# Designing a nanobody against a STAS/SEC14 domain-containing protein

Target, a bacterial STAS/SEC14 domain-containing protein: MLEILDSRDDVIAIKMSHKITGADLETTMDCLVEALAKHEIIHVFVETEAIDGIEISALPSHMARAMPLFGKLDRFGRVAVVADQAWVRLESRLESALLPNISYRAYTPEEREQALAWACGISP

Starting nanobody, numbered sequentially rather than by an antibody scheme: EVQLVESGGGLVQPGGSLRLSCAASGRTSGVPFKGWYRQAPGKGRELVAGIVVRTDTTGYADSVKGRFTISRDNAKNTLYLQMNSLRPEDTAVYYCAFKFYPFLIGGGDGFAYWGQGTLVTVSS

A model of the two together, with the target as the first chain:
Amino acid sequence: MLEILDSRDDVIAIKMSHKITGADLETTMDCLVEALAKHEIIHVFVETEAIDGIEISALPSHMARAMPLFGKLDRFGRVAVVADQAWVRLESRLESALLPNISYRAYTPEEREQALAWACGISP
Amino acid sequence: EVQLVESGGGLVQPGGSLRLSCAASGRTSGVPFKGWYRQAPGKGRELVAGIVVRTDTTGYADSVKGRFTISRDNAKNTLYLQMNSLRPEDTAVYYCAFKFYPFLIGGGDGFAYWGQGTLVTVSS
Repeated sequence: MLEILDSRDDVIAIKMSHKITGADLETTMDCLVEALAKHEIIHVFVETEAIDGIEISALPSHMARAMPLFGKLDRFGRVAVVADQAWVRLESRLESALLPNISYRAYTPEEREQALAWACGISP
Repeated sequence: EVQLVESGGGLVQPGGSLRLSCAASGRTSGVPFKGWYRQAPGKGRELVAGIVVRTDTTGYADSVKGRFTISRDNAKNTLYLQMNSLRPEDTAVYYCAFKFYPFLIGGGDGFAYWGQGTLVTVSS
């Protein structure tokens, strides 16, 4: 399940929960592509809750849409991830090594408002 | 298709050691992240140790830091977890995973291959 959250025009704010469908993936990609068309640099806020898997049949199509974004990583500024599990935050920090030009932070649910403020550029 | 087979689990006394192996078959080129996860009875699955393939950057859960070592053998297409100074709280089913996309894009478990798991029991 995907929920698009209200945020600044240059900040993609989403919440992912339970099972992630092909439609959820398409909606996420549409939001990213639209924001990149309007802004030189975009930022991302992702909240995760009880993720239960992803629709496998949607992966080839999603990969095809996602691949060009790996050539545009310099178009991403700040990425905030809010997750309740310590291992999710550890994995996010490790994977940030693949994204050297992106400011990447992992937060607890208690820090949700801090994470959103940072992603929006309101706080350091 | 990628298949992952874990081995090396078993019953061991506290303070003992085990070496887990994860043999991969199929096309694994380009996999950016490999990890060992565990699931104790009545608990959720958690990352124990991870390695970023491109940079060999490793990270560990605080509960295992200093006791566990993740490593890989590219020639054998095998991921290892050396577990030393084992404690009863390390009792769990251990899984390996090969993840193709960062956690953020894949929604946690998305775009990953998982093994079937190997049981580690630490008991006197």

All structures and binding changes here are computed predictions, not laboratory measurements.

## Mutant 1

Q: Do the CDR3 mutations G107P and F111E make the nanobody a weaker binder?

A: No, a stronger one is predicted. G107 only grazes target I51, whereas proline rests against target I51, D52 and W87 and may stiffen the loop. E111 gives up phenylalanine's packing on target L59 and H62, so proline is the likelier contributor, though neither is tested alone. This mutant becomes the incumbent.

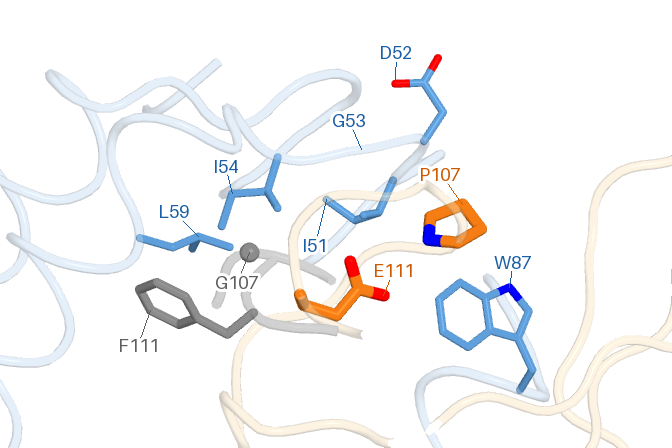
G107P and F111E near target I51, D52, I54, L59 and W87, with old side chains gray, new ones orange and target residues blue. Only one of the repeated predictions is pictured each time, with dashes for its possible hydrogen bonds; the text goes by what most predictions agree on, which may be fewer bonds.

## Mutant 2

Q: What is the net effect of G59R in CDR2?

A: A large predicted loss in binding. Glycine lies just within reach of target L90 and L94, and with arginine no reliable pose emerges. A long, charged side chain may fit poorly beside these leucines. The incumbent stays.

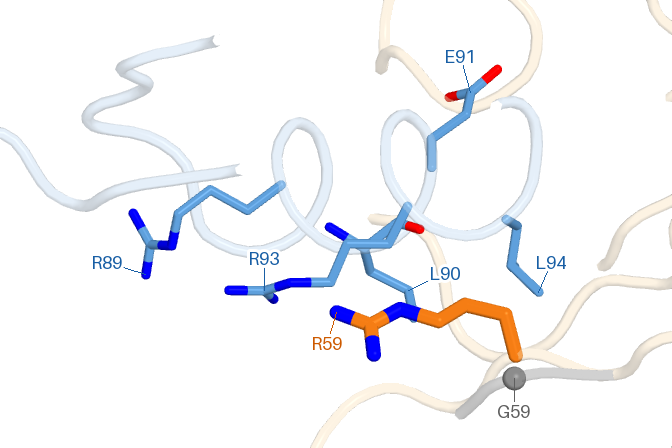
G59R overlaid on the earlier pose, near target L90, R93 and L94.

## Mutant 3

Q: What happens to binding with F33S in CDR1 plus F103L and G106E in CDR3?

A: It is predicted to deteriorate sharply. In the incumbent, F33 covers target E91 and L94, F103 meets target F70, E95, L98 and L99, and G106 skims target I51 and W87. The mutant has no dependable pose. Losing the ring at 33 or adding charge at 106 could be responsible, and all three mutations are dropped.

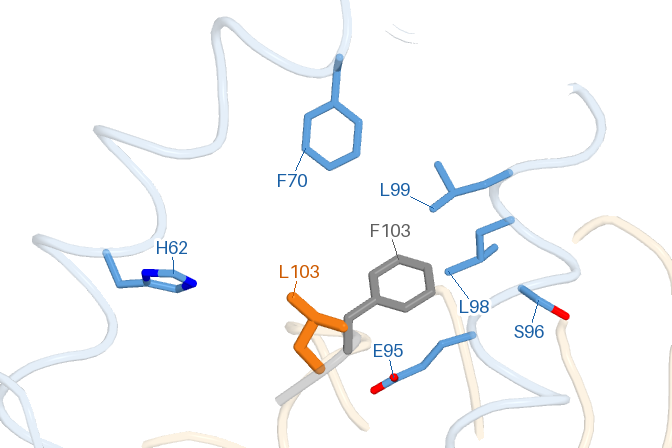
F103L with target F70, E95, L98 and L99.

## Mutant 4

Q: Does the CDR3 mutant L104I, I105L, P107A gain or lose affinity?

A: It loses predicted affinity and is set aside. The pose shifts: binder residue 104 trades target I54, L59 and H62 for target Y104, residue 105 trades target W87 and V88 for T48, and A107 lacks proline's packing. Binder K99 also loses its salt bridge to target E95. Side-chain shape seems to matter even when hydrophobicity is kept.

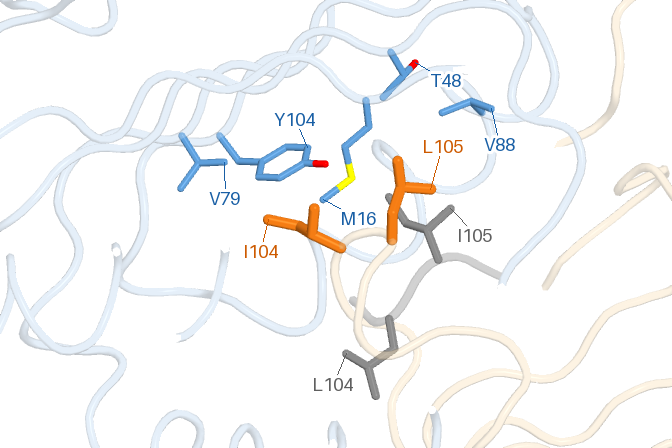
L104I and I105L near target T48, V88 and Y104, with the old binder overlaid on the new pose.

## Mutant 5

Q: With K99S and L104F in CDR3, does the binder become less sticky?

A: Yes, far less, by prediction. The incumbent's K99 forms salt bridges with target E91 and E95, while its L104 lies against target I54, L59 and H62. The mutant cannot be placed with confidence and is discarded. Serine cannot pair charges with the glutamates, a plausible cause, although K99S is not isolated.

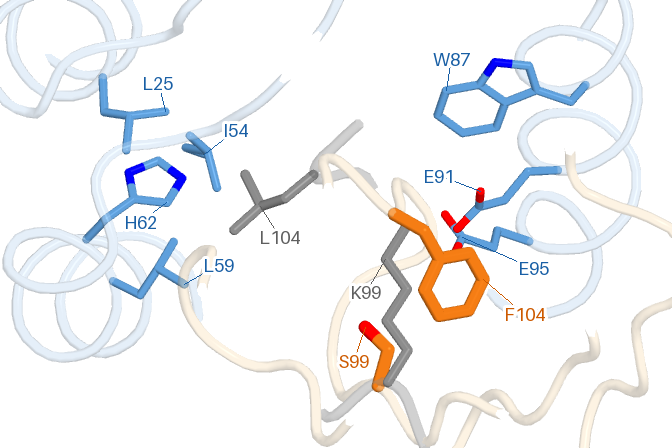
K99S and L104F overlaid on the earlier pose, near target I54, L59, H62, E91 and E95.

## Mutant 6

Q: Do F100I, Y101M and F103L in CDR3 weaken binding?

A: No, the model has them strengthening it. The pose shifts, and M101 meets target M63, M67 and F70, where tyrosine met L59 and M63. Flexible methionine may suit this greasy patch. L103 loses phenylalanine's hydrophobic partners but keeps the backbone hydrogen bond to target E95. Binder residue 100 makes no steady contact either way. All three carry forward, sharing the credit.

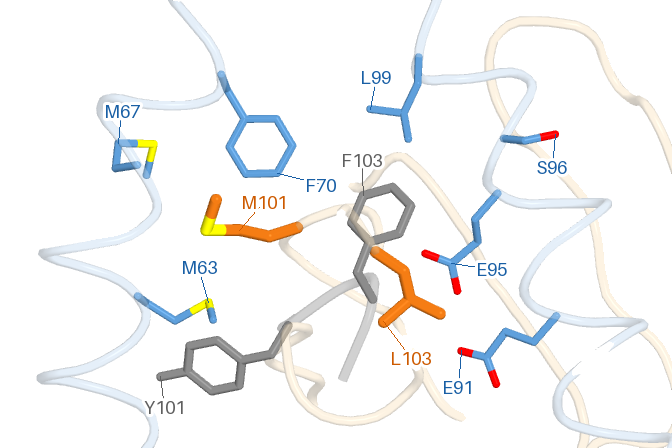
Y101M and F103L with target M63, M67, F70, E91 and E95.

## Mutant 7

Q: What is the net effect of R54S in CDR2 with E111F in CDR3?

A: A net gain in predicted binding, so both are kept. S54 brushes target L98, where arginine had no steady partner, and residue 111 touches target M63 before and after. The contacts explain little, though a ring plausibly suits methionine better than a carboxylate does.

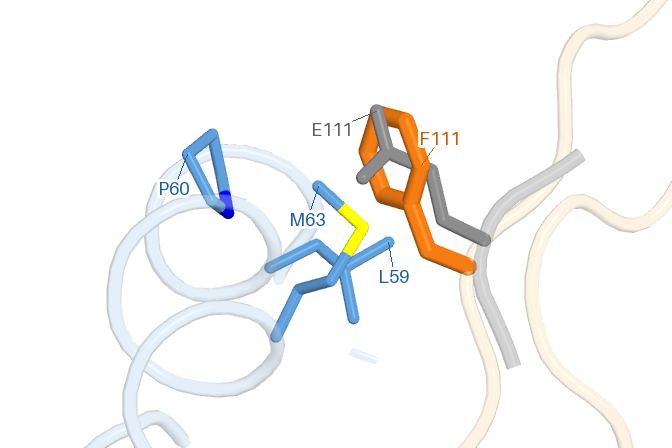
E111F beside target L59, P60 and M63.

## Mutant 8

Q: What happens when CDR1 carries P32V and F33R?

A: Modelled binding deteriorates severely. The incumbent's P32 rests on target L98 and its F33 on target L94 and E95, but the mutant finds no convincing pose. Arginine might pair with nearby glutamates, yet it probably cannot replace a ring against leucine. Either mutation could contribute, and neither is kept.

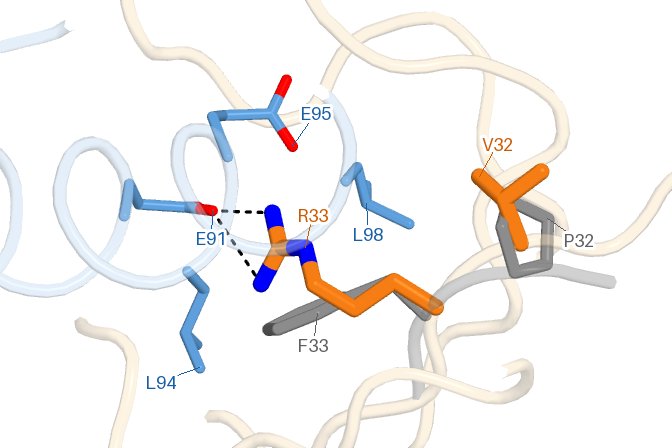
P32V and F33R near target E91, L94, E95 and L98.

## Mutant 9

Q: Does T57M in CDR2, with L103N and F111Y in CDR3, gain or lose affinity?

A: It gains computed affinity and becomes the incumbent. M57 packs against target L94, which threonine hardly reached. N103 replaces leucine's packing on target E91 with a hydrogen bond, a natural match of amide and carboxylate, and retains the backbone bond to target E95. Y111 adds target L59 to M63. Any of these may help.

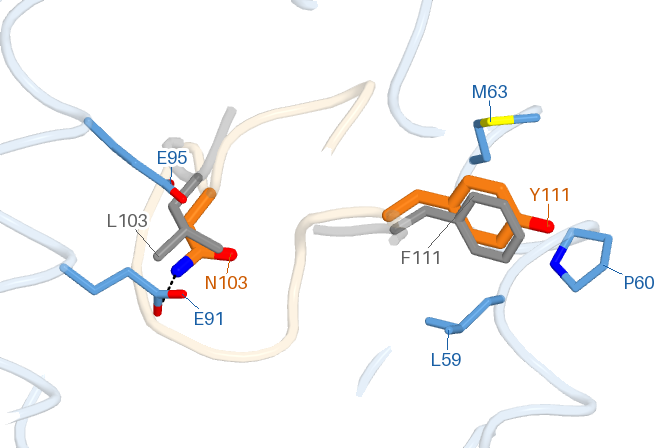
L103N and F111Y with target L59, M63, E91 and E95.

## Mutant 10

Q: With P32V in CDR1 and L104P in CDR3, is the binder less sticky?

A: Yes, it is expected to be much less so, and the incumbent stands. V32 still touches target L98, but P104 reaches only target F70, where leucine reached L69, F76 and L99. Binder M101, P102 and Y111 also lose contacts. Proline may underfill this site and bend the loop, though valine could share the blame.

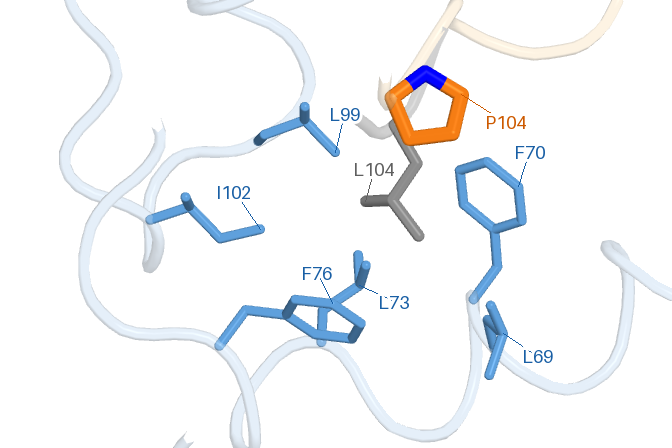
L104P among target L69, F70, F76 and L99.

## Mutant 11

Q: Do V52N in CDR2 and G108E in CDR3 make a weaker binder?

A: Yes, a far weaker one is predicted, and both are dropped. In a shifted pose, N52 hydrogen-bonds to the backbone of target L94 and keeps L98, but loses valine's packing on L94 and A97. G108 skimmed target L25, I54 and L59, whereas glutamate lands on target W87, close to E91. Charge repulsion and lost packing may both count.

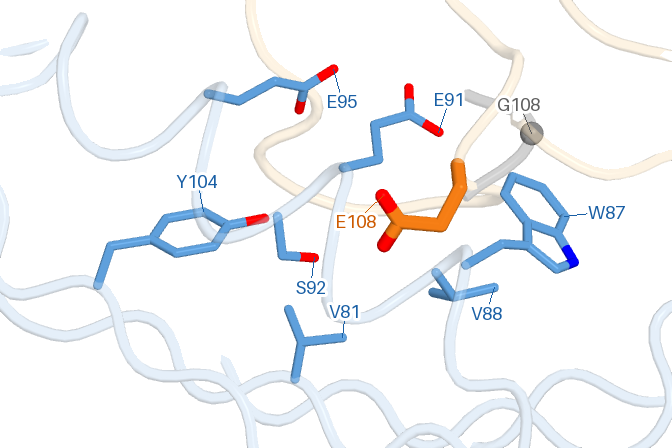
G108E near target W87, V88 and E91.

## Mutant 12

Q: What is the net effect of L104F alone, in CDR3?

A: A predicted net gain, giving a new incumbent. Leucine touched target L69, F76 and L99, while phenylalanine sits among target M29, L32, A66, L69, F70 and F76. The larger ring appears to fill this hydrophobic pocket better. That casts more suspicion on K99S in mutant 5, although the surrounding binder differed there.

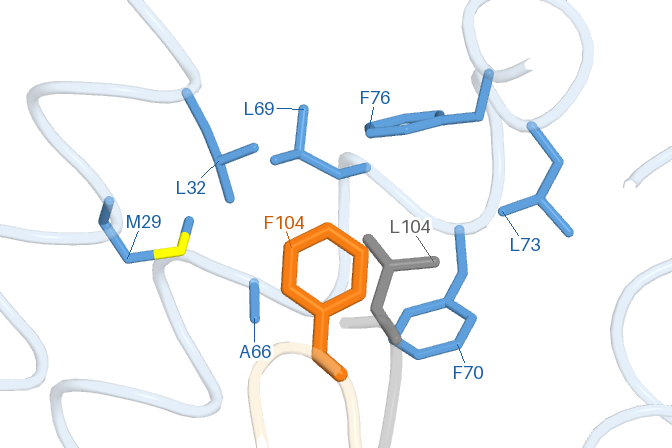
L104F among target M29, L32, A66, L69, F70 and F76.

## Mutant 13

Q: What happens to binding with F33Q in CDR1?

A: It falls steeply in the prediction, so F33 stays. Glutamine touches target L98 instead of L94 and E95, and binder M101 and Y111 lose contacts too. The ring may help seat the whole interface.

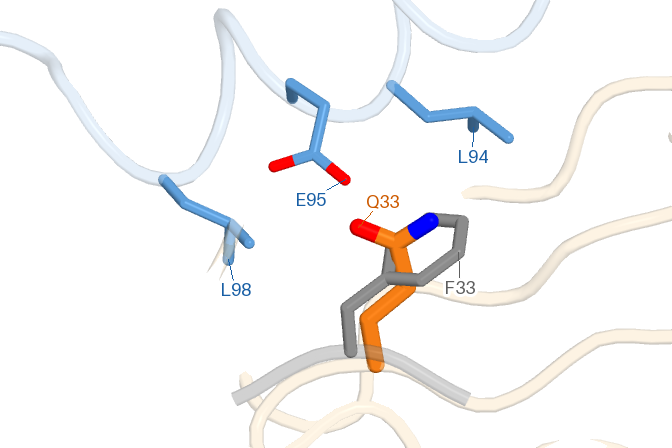
F33Q beside target L94, E95 and L98.

## Mutant 14

Q: Does G110L in CDR3 gain or lose affinity?

A: It loses a great deal of predicted affinity and is not kept. Glycine only grazed target L59, and leucine adds packing on target L25 and I54. However, binder V52, M101 and F104 lose target A97, A66 and M29, respectively. The loop may need glycine's small size or backbone freedom.

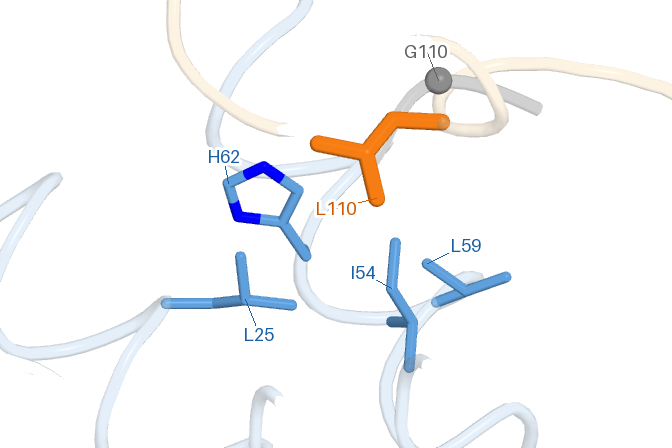
G110L near target L25, I54, L59 and H62.

## Mutant 15

Q: With F33M in CDR1, does the binder become less sticky?

A: Yes, far less in the model, so the incumbent remains. Methionine keeps phenylalanine's partners, target L94 and E95, and only binder V52's contact with target A97 disappears. That hardly explains so large a drop, but the flat, rigid ring may matter beyond its hydrophobicity.

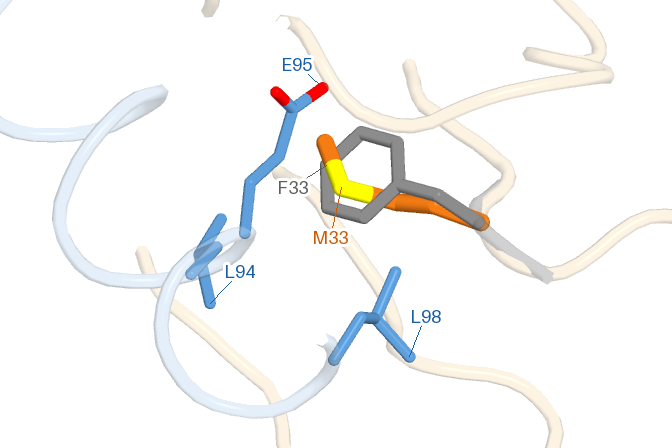
F33M beside target L94, E95 and L98.

## What the target wants

Mutant 12 is the best design, with a confidently modelled interface and far better predicted binding than the start.

Final sequence: EVQLVESGGGLVQPGGSLRLSCAASGRTSGVPFKGWYRQAPGKGRELVAGIVVSTDMTGYADSVKGRFTISRDNAKNTLYLQMNSLRPEDTAVYYCAFKIMPNFIGPGDGYAYWGQGTLVTVSS

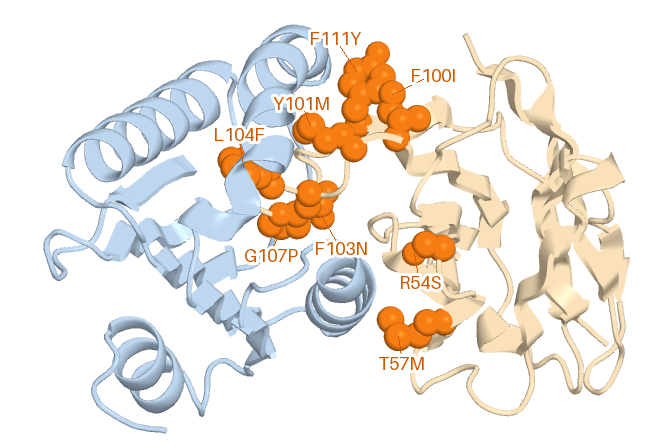
The final complex, with the target pale blue, the binder pale orange and side chains that differ from the start as orange spheres.

The predictions favor a hydrophobic CDR3 set against the target's helices: phenylalanine at binder position 104 in the pocket around target L69, F70 and F76, supported by M101, P102, I105, P107 and Y111. Binder P32, F33, V52 and M57 cover the target's L94 to L98 stretch, while framework L47 rests on target W87 and L90. Target E91 and E95 suit a positive charge and hydrogen-bond donors, supplied by binder K99, N103 and Y37.

In the binder, the predictions argue against replacing F33, putting arginine at 59 or putting leucine at 110. Less certainly, since these came with other mutations, they disfavor losing P32, V52 or K99, proline at 104, and glutamate at 106 or 108.